Engineer: The target is a GerMN domain-containing protein from Bacteria candidate phyla.

Target sequence: MVRIKKILFISTKNKLNTDETRTIKVFYSNNNLDPQISCNKVFPVDRIISKSGSLIENTLKALLGEMNRVDVEKEYDTNINQGTFVKSWSLKDGVARVDFNDILELNAGGSCRVSAIRAQITETLKQFPTVQEVIISIDGRSEDILQP

Starting minibinder: QLSSSAYGEMLQRAFFALVEAMRELRWMHYGGEISFEEYRERRRVYREMLEELLRRMDEAAEAAA

Predicted starting complex, target first:
């Protein structure tokens, strides 16, 4: 009886601990890999995220996070405003629809920066085979947002 | 110890401020306010400042250990 309880406790703990995280990619601009700083070239950075909850939501939260020292030393940076967050999302028939708050487009004029913002979100989500198309919306609007 | 901690926090704030400055410089170029050549030269200066800042941050971390 004592052995059985001890074995079950250890086994349960170990299984939970080994299944809690996964590695995904988030996409940023990079001045070293793209010395001309093209408007739409983005490059992957690995992030470790929780397996609990939504893969899409957790991946986007990682994309929207602060640049850390290692990223900056390797010349990665984002074109997405700090304070941007996902309001809602859906994935159906290969189409990911992601709705952001209006901080996403705040002061984000010009075709070059707008293209970079779109590339970061789209390439980050399209890393997953189940995502074939990405539609971005801001406060429910998908028309007339992130205009060049 | 206390002054060492305050110095470390000041360096961290300077780091984020410098990162934000380099980001804004890139957006100025994207928007056509500065040429690529001007962007490249000003960025080189920011990178030199960043390298010095990172060195000071490492020194502060070693002193606090």
């Amino acid at each position: 009886m004592v052995r059985i309880k001890k074995i079950l406790f250890i086994s349960t703990k170990n299984k939970l601990n080994t299944d809690e995280t996964r590695t995904i990619k988030v996409f940023y601009s990079n001045n070293n890999l793209d010395p001309q700083i093209s408007c739409n070239k983005v490059f992957p950075v690995d992030r470790i995220i929780s397996k609990s909850g939504s893969l899409i939501e957790n991946t986007l939260k990682a994309l929207l996070g602060e640049m850390n020292r290692v990223d900056v030393e390797k010349e990665y940076d984002t074109n997405i405003n700090q304070g941007t967050f996902v309001k809602s999302w859906s994935l159906k028939d290969g189409v990911a629809r992601v709705d952001f708050n209006d901080i996403l487009e705040l002061n984000a004029g010009g075709s070059c920066r707008v293209s970079a913002i779109r590339a970061q979100i789209t390439e980050t989500l399209k890393q997953f085979p189940t995502v074939q198309e990405v539609i971005i919306s801001i406060d429910g609007r998908s028309e007339d947002i992130l205009q060049p | 110890q206390l002054s060492s901690s305050a110095y470390g926090e000041m360096l961290q704030r300077a780091f984020f401020a410098l990162v934000e400055a380099m980001r804004e410089l890139r957006w100025m170029h994207y928007g056509g306010e500065i040429s690529f050549e001007e962007y490249r030269e000003r960025r080189r200066v920011y990178r030199e400042m960043l390298e010095e800042l990172l060195r000071r941050m490492d020194e502060a971390a070693e002193a606090a250990a």

Analyst: All structures and binding outcomes here are predictions from modeled complexes, not measurements.

Engineer: Is binding better with tryptophan replaced by tyrosine at binder position 27?

Analyst: No, it's predicted to be far worse. On the binder's first helix, Trp27 lies against the target's Asn79 and Arg113 and hydrogen-bonds to Asn79. Tyrosine keeps the packing but bonds to the target's Thr78 backbone instead, and the binder's His29 loses touch with target Ile37. Accommodating the hydroxyl may shift the fit.

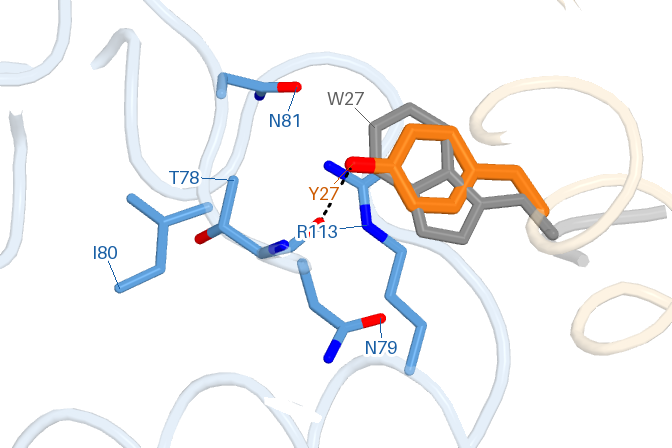
Tyrosine (orange) in place of Trp27 (gray), with target residues in blue, including Thr78, Asn79 and Arg113. Here and below, any dashes link polar atoms that lie close in one sampled model; the text follows the consensus of the predictions, so the two can differ.

Engineer: What do lysine in place of Tyr30 and threonine in place of Leu50 do to the strength of the complex?

Analyst: They weaken it greatly in the prediction. Tyr30 rests on the target's Ile37, Cys112 and Arg113, and Leu50, on the second helix, covers target Val72. The mutant can't be placed reliably. Losing either the ring or the hydrophobic cover could be responsible.

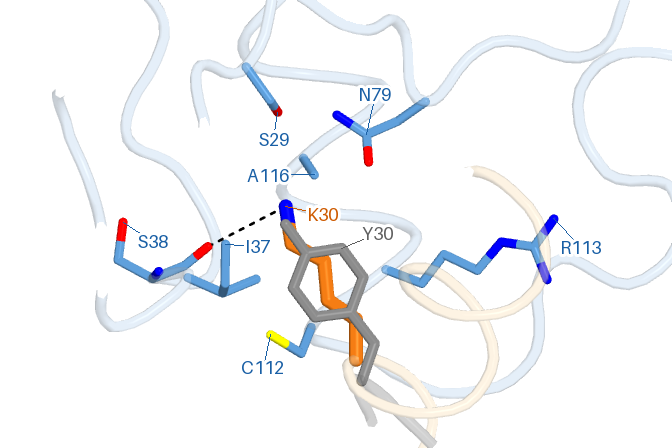
Lysine in place of Tyr30, near target Ile37, Cys112 and Arg113.

Engineer: Suppose I introduce aspartate in place of Trp27. What happens to binding?

Analyst: Predicted binding drops sharply, and no dependable bound arrangement emerges. A short, charged side chain presumably can't replace a broad ring against the target's Asn79 and Arg113, even with that positive arginine nearby.

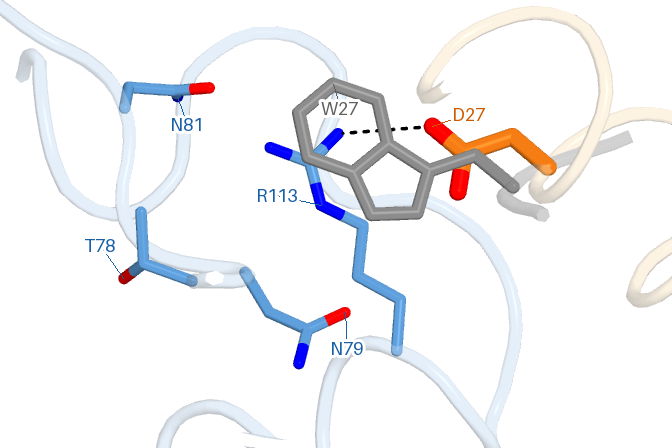
Aspartate in place of Trp27, near target Asn79 and Arg113.

Engineer: Would tryptophan in place of Phe16, with aspartate in place of Arg43, compromise the binder's hold?

Analyst: Yes, the modeled hold loosens. On the first helix, position 16 trades the target's Glu66 for Met67, Asn68, Arg69 and Val72. On the second, Arg43 touches target Asn31 and forms a salt bridge with Glu75, whereas aspartate puts a negative charge beside that glutamate. Repulsion is a plausible cause, though the two effects can't be separated.

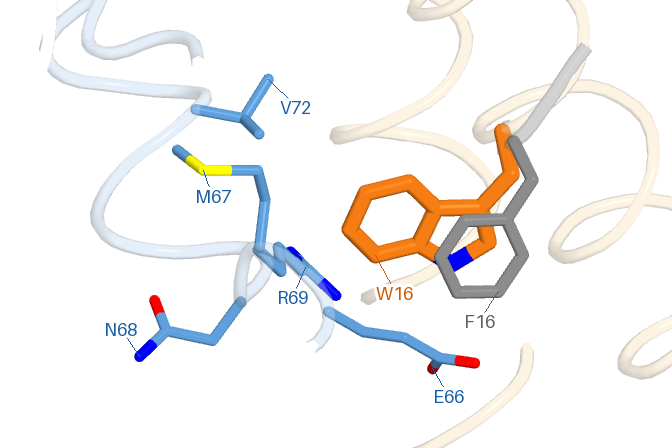
Tryptophan in place of Phe16, with target Glu66 through Arg69 and Val72.

Engineer: Would phenylalanine in place of Leu54 count as affinity-maturing?

Analyst: Yes, predicted affinity improves, and this mutant becomes the baseline. Both side chains reach from the second helix to the target's helical Arg69 and Glu73, but the flat ring probably covers their carbon stems better. The binder's Phe15 also picks up target Asn68.

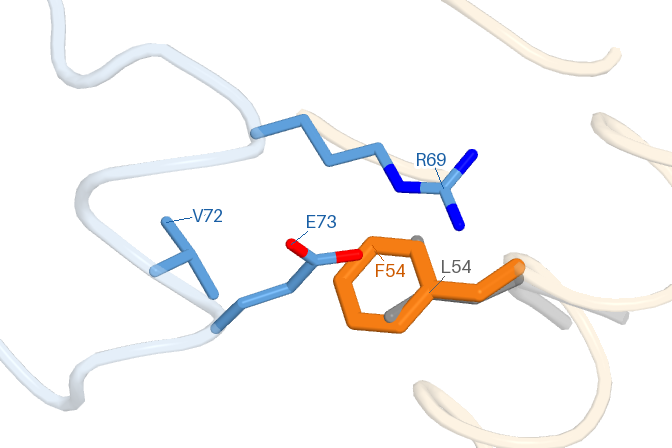
Phenylalanine in place of Leu54, beside target Arg69, Val72 and Glu73.

Engineer: Is binding better after putting tyrosine in place of Val19?

Analyst: No, it's computed to be much worse. Val19, on the first helix, sits against target Val72. Tyrosine also reaches Met67 and hydrogen-bonds to Asp77 and the Thr78 backbone. However, the binder's Arg23 loses its salt bridge to Asp77, and Phe16 comes off Glu66. The bulky ring seems to disturb its neighbors.

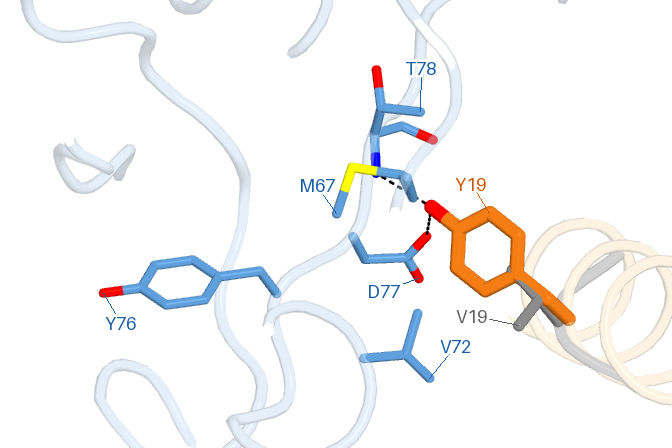
Tyrosine in place of Val19, among target Met67, Val72, Asp77 and Thr78.

Engineer: What does phenylalanine in place of Trp27 do to the complex's strength?

Analyst: Nothing notable is predicted, so tryptophan stays. Phenylalanine gives up the hydrogen bond to target Asn79 but still lies against Asn79 and Arg113. That suggests the ring matters more than the bond, and that tyrosine's trouble comes from its hydroxyl.

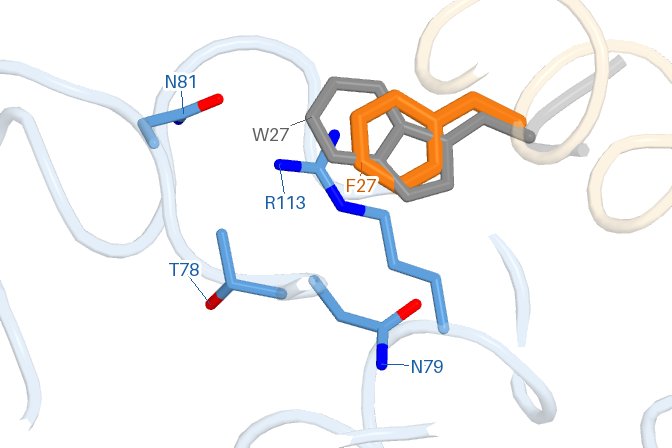
Phenylalanine in place of Trp27, beside target Asn79 and Arg113.

Engineer: Say I introduce tryptophan in place of Tyr30 and tyrosine in place of Arg43. What happens?

Analyst: Predicted binding increases, and both join Phe54 in the baseline. Trp30 keeps the target's Cys112 and Arg113, adds Cys39, Asn79 and Ala116, and hydrogen-bonds to the Ile37 backbone. Its larger ring appears to fill the space between loops and helix more fully. Tyr43 lies against target Asn31 and Glu75, replacing the salt bridge with a hydrogen bond to Glu75. Neither mutation can take the credit alone.

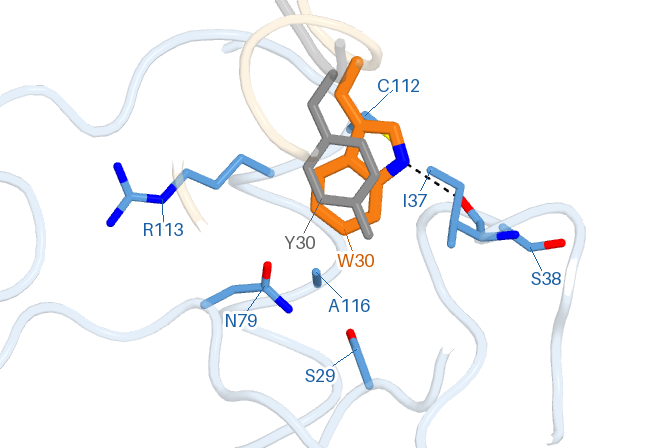
Tryptophan in place of Tyr30, among target Ile37, Asn79, Cys112, Arg113 and Ala116.

Engineer: Would arginine in place of Ala14, with phenylalanine in place of Trp27, compromise the hold?

Analyst: Unlikely; the modeled hold is about the same, and neither is kept. Position 14, on the first helix, has no lasting target contact either way. Phe27 again preserves the packing without the hydrogen bond.

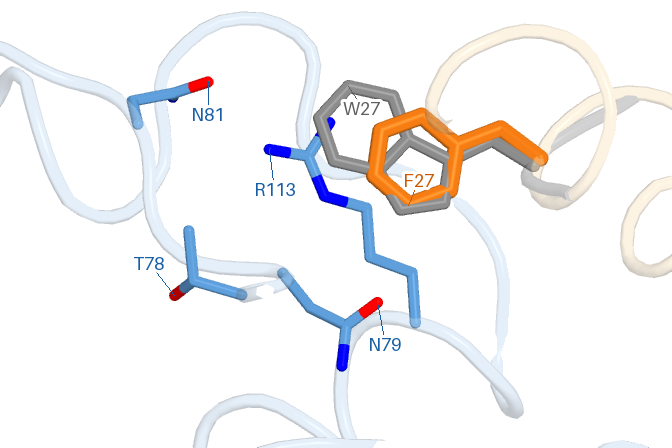
Phenylalanine in place of Trp27, with target Thr78, Asn79, Asn81 and Arg113.

Engineer: Would glutamate in place of Phe36 and arginine in place of Met57 mature affinity?

Analyst: No, they erode predicted affinity badly. Both are on the second helix, where Phe36 leans on the target's Pro35 and Gln36 loop and Met57 only grazes Arg69. Neither replacement keeps a stable contact. The binder's Trp30 and Tyr39 also lose their interactions with target Ile37. Losing hydrophobic cover on that loop may explain it, but Arg57 could contribute.

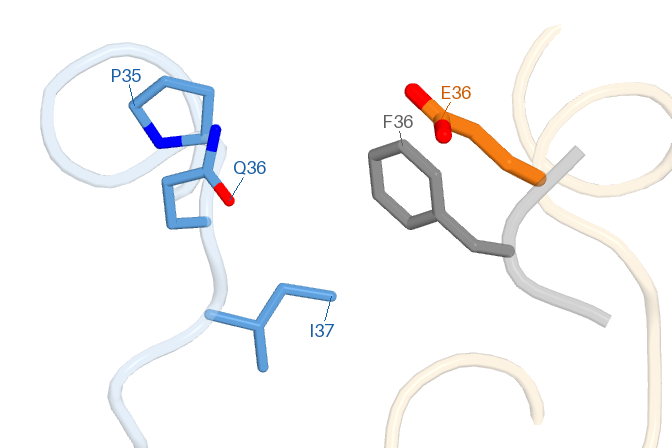
Glutamate in place of Phe36, near target Pro35, Gln36 and Ile37.

Engineer: Is binding better with valine in place of Leu53 and leucine in place of Ala64?

Analyst: Not better; the prediction is essentially unchanged, and so is the baseline. Neither second-helix position engages the target before or after.

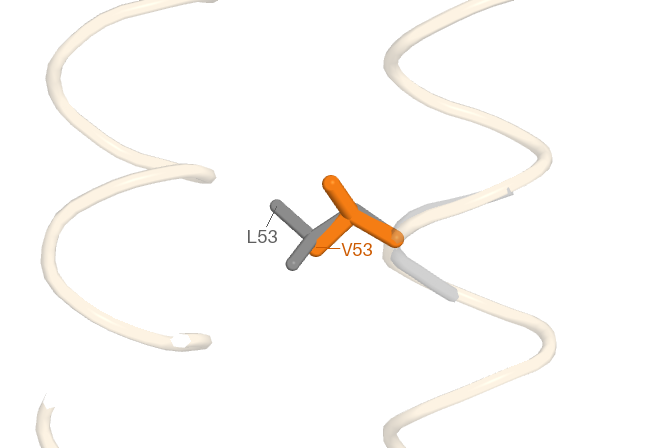
Valine in place of Leu53, with no target residue close enough to draw.

Engineer: What do phenylalanine in place of Trp27 and leucine in place of Phe36 do to the complex?

Analyst: Little to its computed strength, so neither carries forward. Phe27 packs as before. Leu36 moves from the target's Pro35 and Gln36 onto Ile37, while the binder's Arg40 gains a hydrogen bond to the Pro35 backbone. Position 36 apparently accepts a nonpolar side chain without a ring.

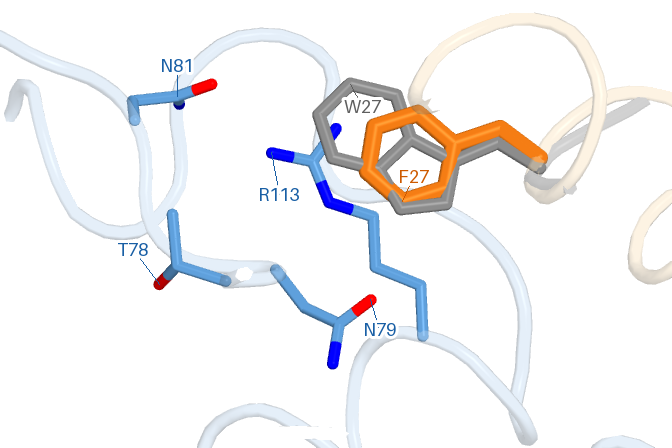
Phenylalanine in place of Trp27, next to target Asn79 and Arg113.

Engineer: What if I introduce glutamate in place of Gln12, along with phenylalanine in place of Trp27?

Analyst: Predicted binding stays put, as does the baseline. Neither side chain at position 12, on the first helix, settles against the target, and Phe27 still covers target Asn79 and Arg113.

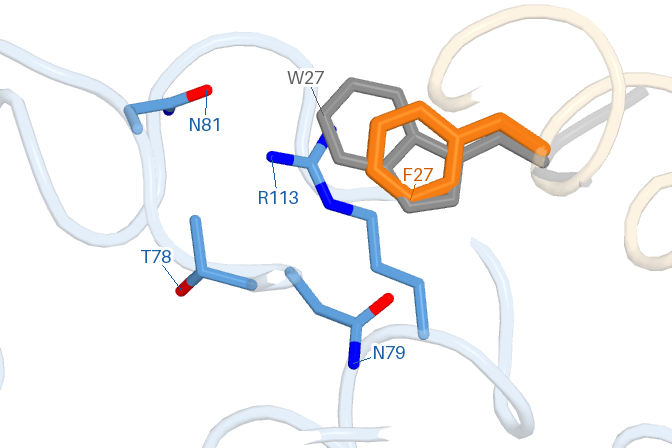
Phenylalanine in place of Trp27, near target Thr78, Asn79 and Arg113.

Engineer: Would glutamate in place of Gln12, with glycine in place of Val45, compromise the hold?

Analyst: Unlikely; it's expected to stay similar, and neither is adopted. Both positions lack persistent target contacts before and after. Glycine can destabilize a helix, but no binding cost shows here on the second helix.

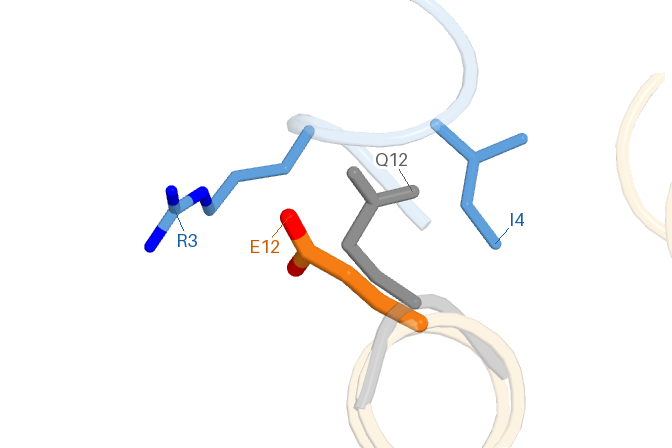
Glutamate in place of Gln12, with target Arg3 and Ile4.

Engineer: Would glutamate in place of Gln12 and leucine in place of Ala60 be affinity-maturing?

Analyst: No, predicted affinity stays flat and the baseline stands. Position 60, late in the second helix, remains outside the interface like position 12, so the extra hydrophobic surface finds no partner on the target.

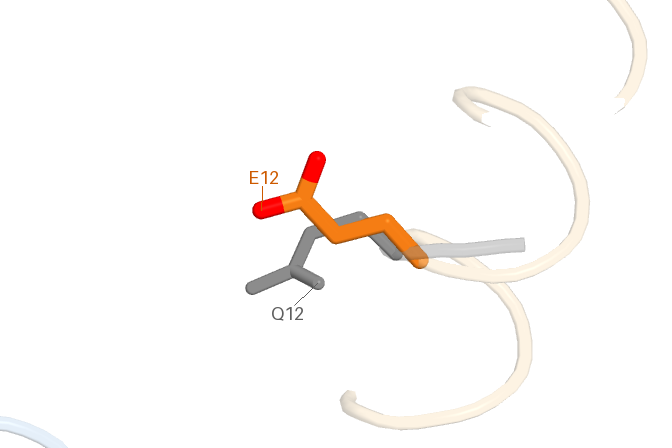
Glutamate in place of Gln12, with no target residue near enough to show.

Engineer: Is binding better with phenylalanine in place of Leu50?

Analyst: It's predicted to be about equal, so leucine stays. Either side chain meets target Val72. The binder's Phe54 gains contact with that valine while Val19 loses it, suggesting the packing is merely redistributed.

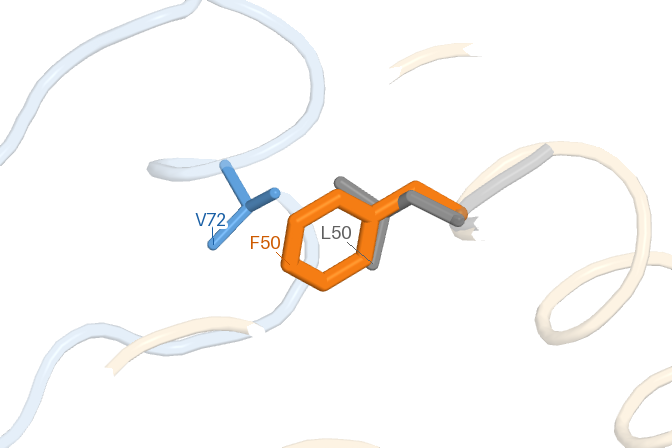
Phenylalanine in place of Leu50, beside target Val72.

Engineer: Which design comes out best overall?

Analyst: The one with Trp30, Tyr43 and Phe54, which is predicted to bind better than the start, with a confidently modeled interface.

Final sequence: QLSSSAYGEMLQRAFFALVEAMRELRWMHWGGEISFEEYRERYRVYREMLEELFRRMDEAAEAAA

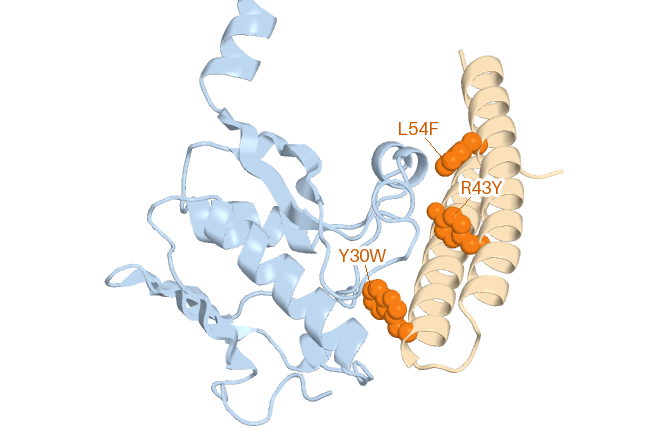
The final complex, with the target pale blue, the binder pale orange and the changed side chains as orange spheres.

Engineer: What does this target want from a binder?

Analyst: The predictions favor nonpolar cover over the target's Arg69, Val72 and Glu73, supplied by binder Phe15, a compact Val19, leucine or phenylalanine at 50, and Phe54. Around target Asn79 and Arg113, they favor tryptophan or phenylalanine at 27, and Trp30, which is only assessed together with Tyr43. Position 36 suits a hydrophobic side chain against the target's Pro35 to Ile37 loop.

The favored design also keeps polar links from binder to target: Arg23 and Arg26 to Asp77, Tyr39 to Asn31, Tyr43 to Glu75, Arg47 to the Val72 and Glu73 backbone, and Asp58 to Arg69.

The predictions argue against tyrosine at 19 or 27 and aspartate at 27. Less certainly, since these come from paired mutations, they discourage lysine at 30 and acidic residues at 36 or 43. Changes outside the interface bring no predicted gain.